# Mutating a helical minibinder against a putative pre-16S rRNA nuclease

The site on this putative pre-16S rRNA nuclease from the Parcubacteria group posed a problem of mixed chemistry. Leucine, proline, methionine and phenylalanine side chains lay among acidic, basic and neutral polar groups, so a binder had to cover greasy surface without stranding charges or hydrogen-bonding groups. All structures and binding outcomes reported here were computed, and none was measured.

Target sequence: MKVLAIDYGAKRVGLAIGDSETNLALPHGVLADMNDDELVNRLKEIIIEEEIDIIIVGEPVTLMGHASEQTQKSREFAQFLEKYLTVPVKLFDERLTSRRADAATLGATMPTRNRDELAAMFLLQDYLDKQKSNNF

Starting binder, 65 residues: QLSEKEIERIESSLDYLRELIKEAYRKGDPDADREAVEELERRLLARERRFAELRREQERERAAQ

The binder laid two helices across the site. Every mutation was made in the binder, and each mutant was compared with the working design, the best obtained up to that point.

## Leucine 17 to valine

Changing leucine 17 to valine gave a large predicted loss. From the first helix, leucine had packed against target Pro27 and Met121, whereas valine reached only Pro27. The shorter side chain probably could not span this hydrophobic patch.

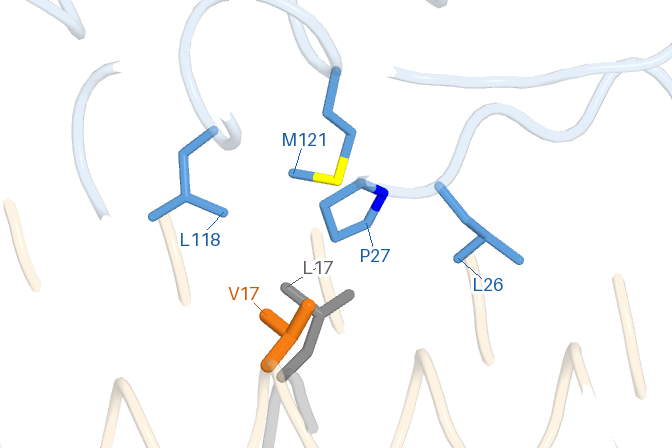
Leucine 17 to valine beside target Pro27 and Met121, with the old side chain gray, the new one orange and target residues blue. These views use one predicted model apiece and draw its polar contacts as dashes; the discussion ignores those that don't recur across predictions.

## Tyrosine 16 to isoleucine

Tyrosine 16 to isoleucine was predicted to be tolerated, but was not adopted. Tyrosine had rested on target Pro27 and Glu117 and hydrogen-bonded to Asn114 and Glu117. The binder shifted, and isoleucine packed against target Met110, Asn114 and Leu118, which may have compensated for the lost bonds.

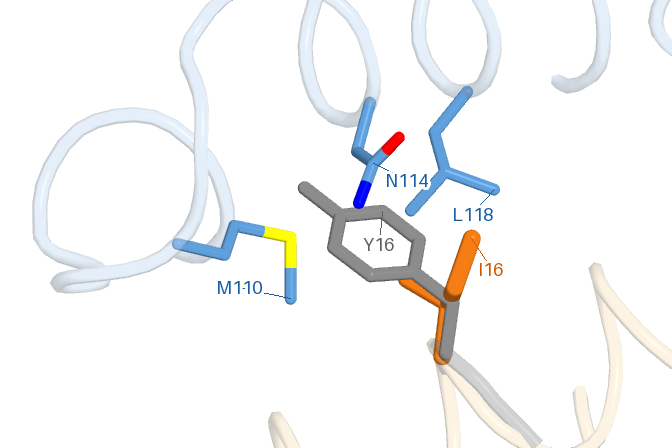
Tyrosine 16 to isoleucine near target Met110, Asn114 and Leu118, with the old binder laid onto the new pose.

## Leucine 20 to serine

Predicted binding was weaker after mutation of leucine 20 to serine. Leucine had packed on target Asn114 and Leu118, but the small, polar serine only grazed Met110. The binder moved, and its Tyr16 lost a hydrogen bond to target Glu117, suggesting that bulk at position 20 helped seat the first helix.

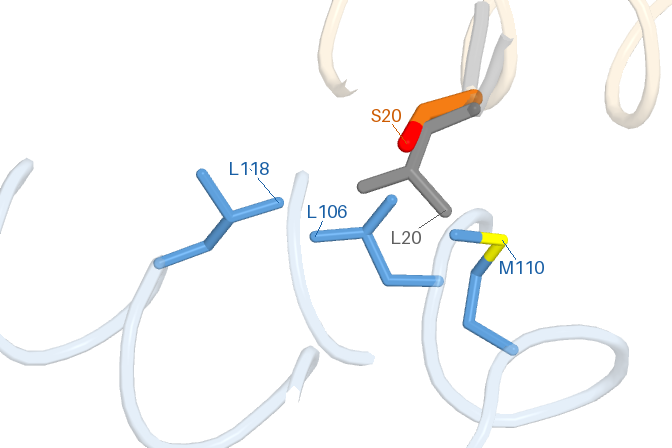
Leucine 20 to serine near target Met110 and Leu118, with the old binder laid onto the new pose.

## Aspartate 33 to isoleucine and arginine 43 to lysine

Together, aspartate 33 to isoleucine and arginine 43 to lysine were predicted to be severely damaging. On the second helix, Asp33 had touched target Thr109, and Arg43 had packed on target Phe122 and the like-charged Arg99. The mutant could not be placed reliably, leaving no contacts to explain the loss.

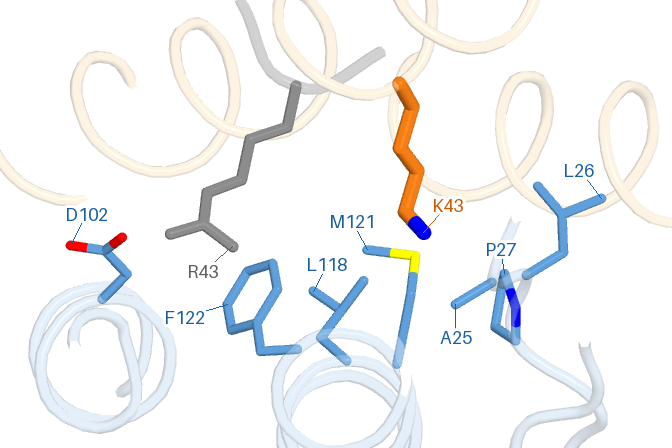
Arginine 43 to lysine near target Asp102 and Phe122, with the mutant laid onto the earlier design's pose.

## Leucine 2 to phenylalanine and leucine 17 to histidine

The modelled interface deteriorated sharply with leucine 2 to phenylalanine and leucine 17 to histidine. Phe2 made fuller contact with target Thr22, but His17 exchanged target Pro27 and Met121 for Phe122. Although neither mutation was isolated, a polar ring plausibly suited the patch poorly, and like valine it missed Met121.

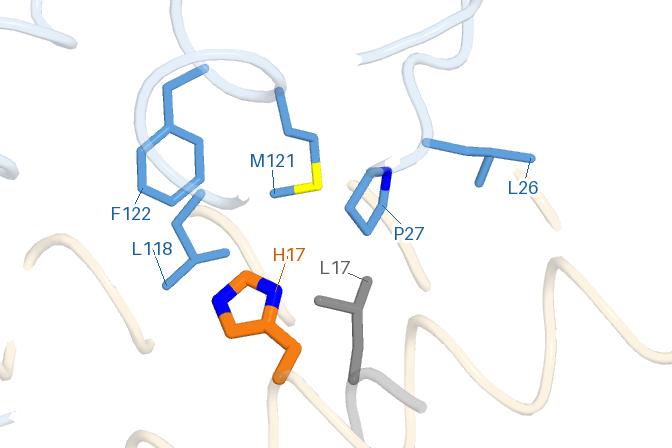
Leucine 17 to histidine among target Pro27, Met121 and Phe122.

## Arginine 43 to asparagine and arginine 47 to tryptophan

Combining arginine 43 to asparagine with arginine 47 to tryptophan produced a large predicted loss. Asn43 kept only target Phe122. Trp47 lay along target Leu24, Ala25 and Leu26, retaining the hydrogen bond to the Ala25 backbone but losing Met121 and Gln125. Binder Ile10 and Leu17 also lost packing, so the bulky ring may have disturbed the first helix.

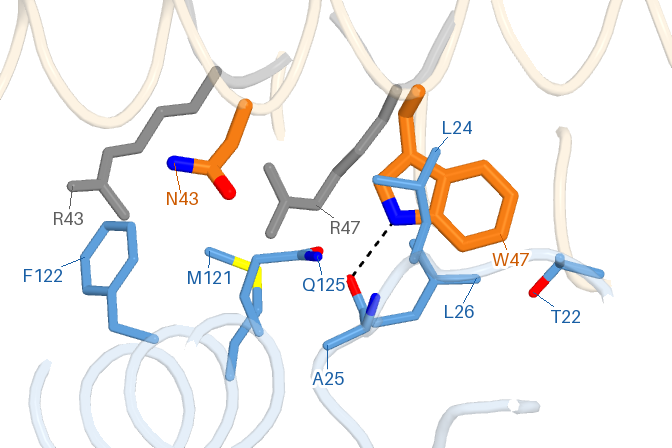
Arginine 47 to tryptophan and arginine 43 to asparagine near target Leu24, Ala25, Leu26 and Phe122.

## Glutamate 6 to aspartate and arginine 9 to tyrosine

Glutamate 6 to aspartate with arginine 9 to tyrosine gave a predicted gain, and this mutant became the working design. Glu6 had sat near the like-charged target Asp19, while the shorter Asp6 made no persistent contact. Position 9 traded a salt bridge with target Glu50 for packing on Leu26 and His28 and a hydrogen bond to His28. Reduced repulsion, aromatic packing or both could have contributed.

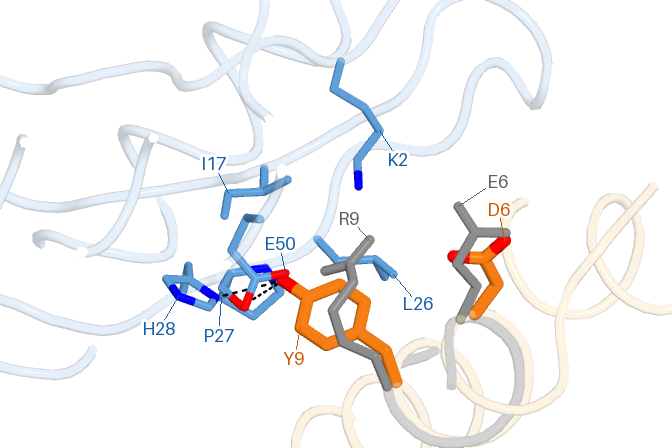
Arginine 9 to tyrosine and glutamate 6 to aspartate near target Leu26, His28 and Glu50.

## Glycine 28 to alanine and arginine 43 to histidine

Glycine 28 to alanine and arginine 43 to histidine were jointly predicted to strengthen binding, and both were carried forward. Loop position 28 brushed target Thr109 before and after. His43 kept target Phe122 but gave up the salt bridge to Asp102 that arginine had formed in the working design, and binder Leu20 lost target Leu118. The contacts did not explain the gain, though alanine may have stiffened the loop.

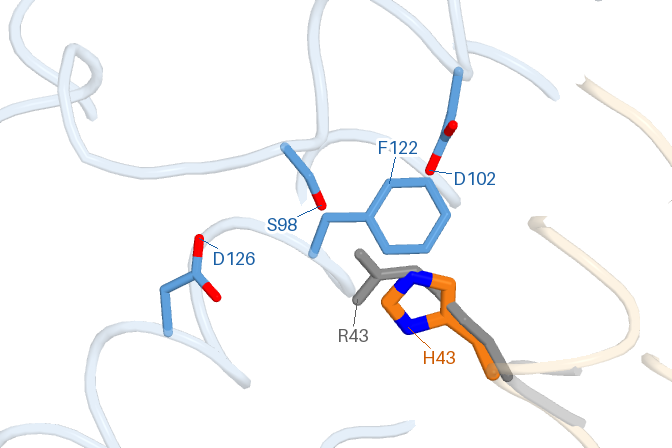
Arginine 43 to histidine near target Asp102 and Phe122.

## Arginine 47 to valine and phenylalanine 51 to methionine

Predicted binding was much weaker with arginine 47 to valine and phenylalanine 51 to methionine. Arg47 had packed on target Leu24, Met121 and Gln125 and hydrogen-bonded to Gln125 and the Ala25 backbone. Valine touched only Leu24 and Leu26, while Met51 lost phenylalanine's marginal contact with Leu24. Valine's short reach and low helix propensity were plausible causes, but the second mutation could also have mattered.

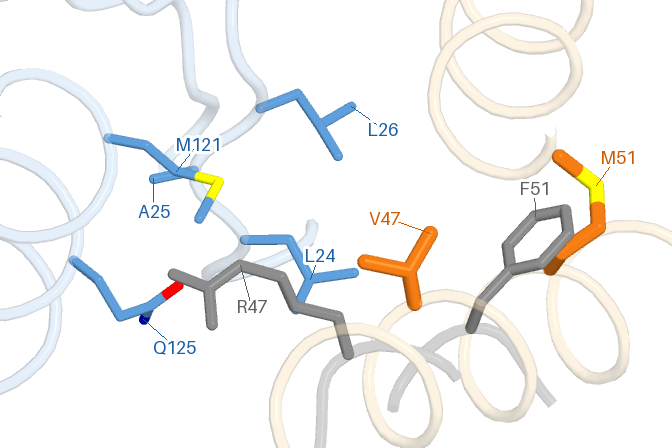
Arginine 47 to valine and phenylalanine 51 to methionine near target Leu24, Leu26 and Met121.

## Lysine 27 to tyrosine and arginine 47 to asparagine

Lysine 27 to tyrosine paired with arginine 47 to asparagine was predicted to weaken binding. Tyr27 loosened the packing that lysine had made on target Thr109. Asn47 preserved contact with target Leu24 and the bond to the Ala25 backbone, but missed Met121 and Gln125. That bond was apparently not enough to offset the combined changes.

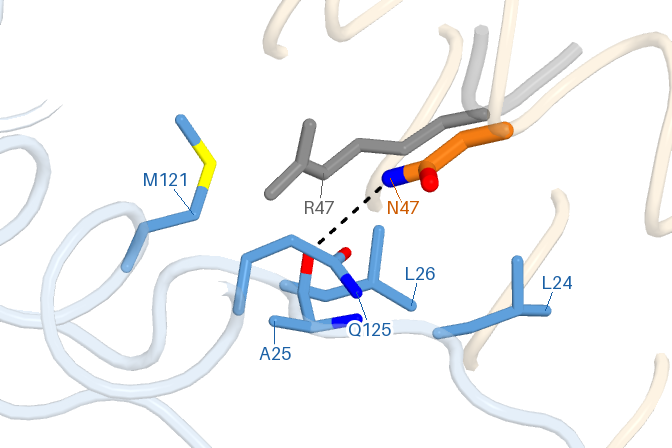
Arginine 47 to asparagine near target Leu24, Ala25, Met121 and Gln125.

## Alanine 36 to glycine and arginine 47 to methionine

Alanine 36 to glycine with arginine 47 to methionine left predicted binding about the same, and the working design stood. Gly36 gave up packing on target Thr105 and Leu106. Met47 kept only target Leu24 and made no hydrogen bonds, while binder His43 picked up target Gln125. Arginine's polar contacts therefore seemed dispensable when another long, flexible side chain took its place.

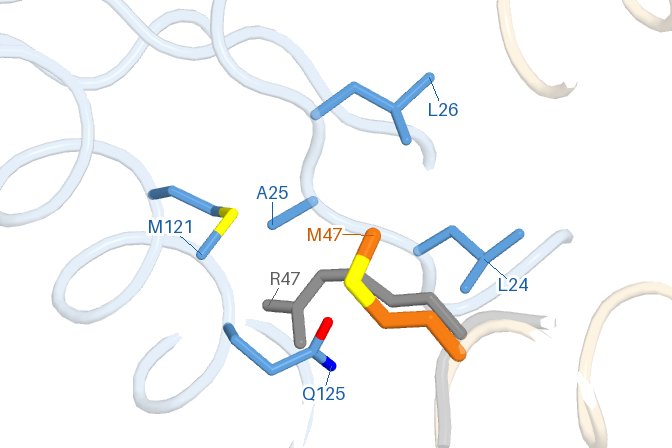
Arginine 47 to methionine near target Leu24, Met121 and Gln125.

## Aspartate 33 to glutamate and arginine 47 to methionine

Aspartate 33 to glutamate alongside arginine 47 to methionine was also predicted to be tolerated, and neither was kept. The longer Glu33 reached target Ala108 as well as Thr109. Met47 packed on target Leu24 and Met121 without arginine's hydrogen bonds, again suggesting that it could stand in for arginine's aliphatic stem.

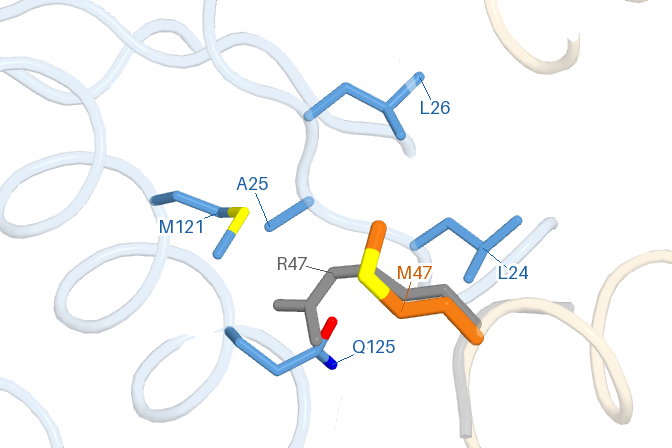
Arginine 47 to methionine beside target Leu24 and Met121.

## Leucine 2 to methionine and phenylalanine 51 to threonine

The modelled interface deteriorated with leucine 2 to methionine and phenylalanine 51 to threonine. Before and after, position 2 only grazed target Thr22 and position 51 only grazed target Leu24. Binder Tyr9 lost target Leu26 and Ile10 lost target Leu24, so the effect may have been indirect, through packing between the binder's helices.

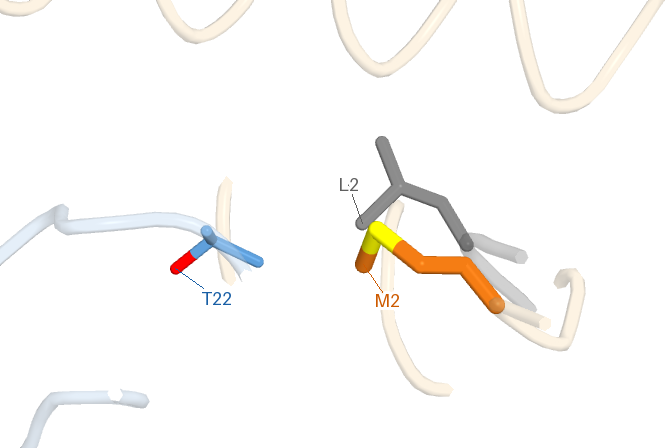
Leucine 2 to methionine near target Thr22.

## Aspartate 31 to glycine

Aspartate 31 to glycine was predicted to be advantageous and entered the working design. Neither residue at this loop position held a steady contact with the target, but binder Val37 gained packing on target Thr109. Glycine, which allows unusual backbone angles, may have eased the turn and let the second helix settle.

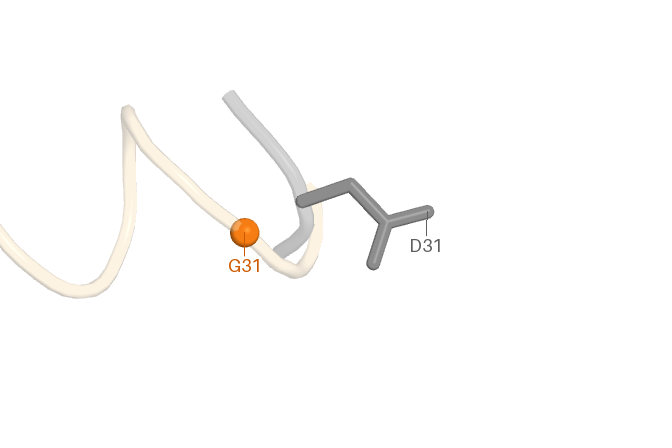
Aspartate 31 to glycine, with no target residue close enough to be drawn.

## Lysine 5 to arginine

Lysine 5 to arginine made no clear difference to predicted binding and was set aside. Lysine had no lasting target contact in the working design, whereas arginine formed a salt bridge with target Glu50 and a hydrogen bond to the Glu49 backbone. At the edge of the site, these bonds probably offered little advantage over solvation.

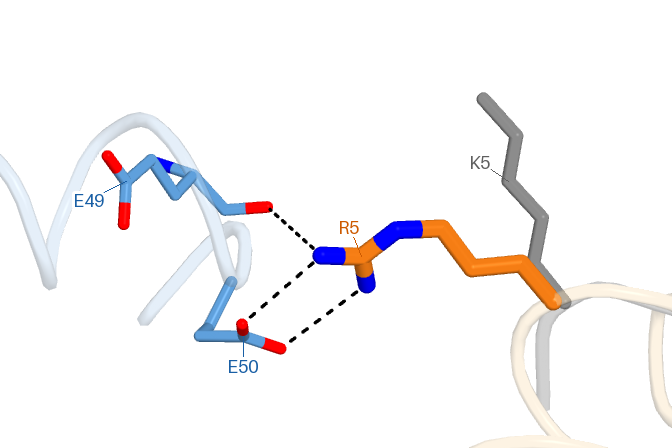
Lysine 5 to arginine beside target Glu49 and Glu50.

## Lysine 5 to arginine and alanine 24 to glycine

A predicted loss followed when lysine 5 to arginine was combined with alanine 24 to glycine. Arg5 again paired with target Glu50. Ala24 had brushed target Thr109 and Met110, but glycine brushed only Met110, and binder Asp33 and Val37 both lost Thr109. Because Arg5 alone had been neutral, glycine was the likely cause, perhaps by loosening the first helix.

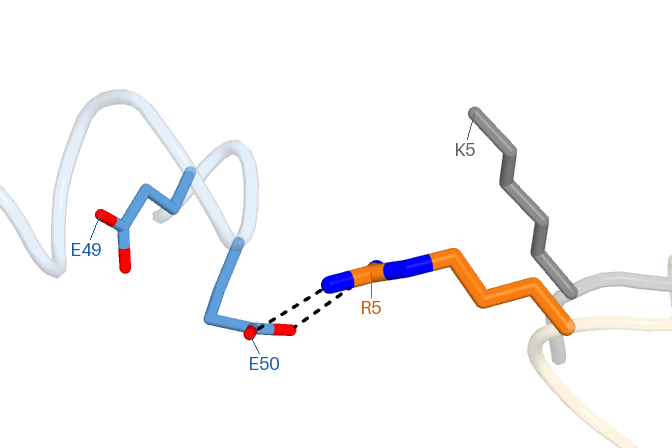
Lysine 5 to arginine near target Glu49 and Glu50.

## Leucine 14 to lysine

Leucine 14 to lysine was predicted to weaken binding greatly. Leucine had only skimmed target Leu26, and lysine made no stable contact. The binder shifted, its Tyr9 leaving target His28 and its Ile10 leaving target Leu24. Leu14 probably supported the binder's hydrophobic core, where a charge would be costly.

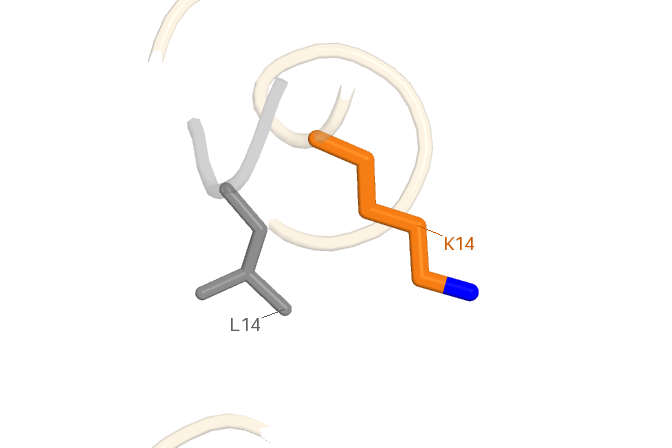
Leucine 14 to lysine, with the old binder laid onto the new pose and no target residue close enough to be drawn.

## Alanine 32 to arginine and aspartate 33 to glutamate

Predicted binding was essentially unchanged by alanine 32 to arginine and aspartate 33 to glutamate, which were not retained. Arg32 added only a glancing contact with target Thr105, and Glu33 packed on target Thr109 as aspartate had, leaving the interface much as before.

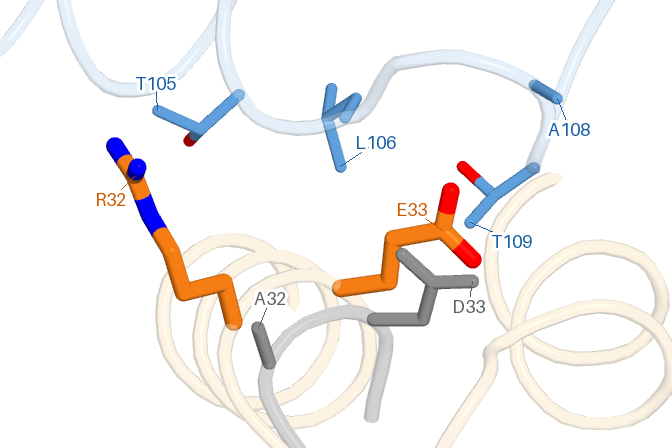
Aspartate 33 to glutamate and alanine 32 to arginine near target Thr105 and Thr109.

## The final design and what the target wanted

The best design carried glutamate 6 to aspartate, arginine 9 to tyrosine, glycine 28 to alanine, aspartate 31 to glycine and arginine 43 to histidine. Its predicted binding was far stronger than at the start, and its interface was modelled with confidence.

Final binder: QLSEKDIEYIESSLDYLRELIKEAYRKADPGADREAVEELERHLLARERRFAELRREQERERAAQ

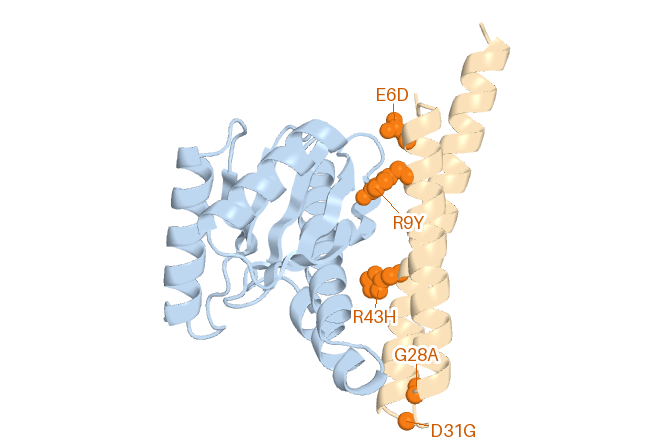
The final complex, with the target pale blue, the binder pale orange and side chains that differ from the start as orange spheres.

The predictions favored broad packing over added salt bridges. On the binder's first helix, Tyr9 met target Leu26 and His28, Ile10 covered target Leu24 and Leu26, and Leu17 spanned target Pro27 and Met121. Leucine was preferred to serine at position 20, beside target Asn114, while position 16 accepted tyrosine or isoleucine.

On the second helix, the predictions favored a long, flexible arginine or methionine at position 47, against target Leu24, and accommodated histidine at 43, against target Phe122. Binder Leu40 covered target Leu106 and Leu118, and Arg50 and Leu54 met target Thr22, although these positions were never varied. Glycine at loop position 31 accompanied packing of binder Val37 on target Thr109.

The predictions argued against shortening Leu17 or Leu20, placing a charge at position 14, or putting glycine at position 24. Histidine at 17, tryptophan, valine or asparagine at 47, and replacements of Phe51 also warranted caution, though each appeared only in double mutants.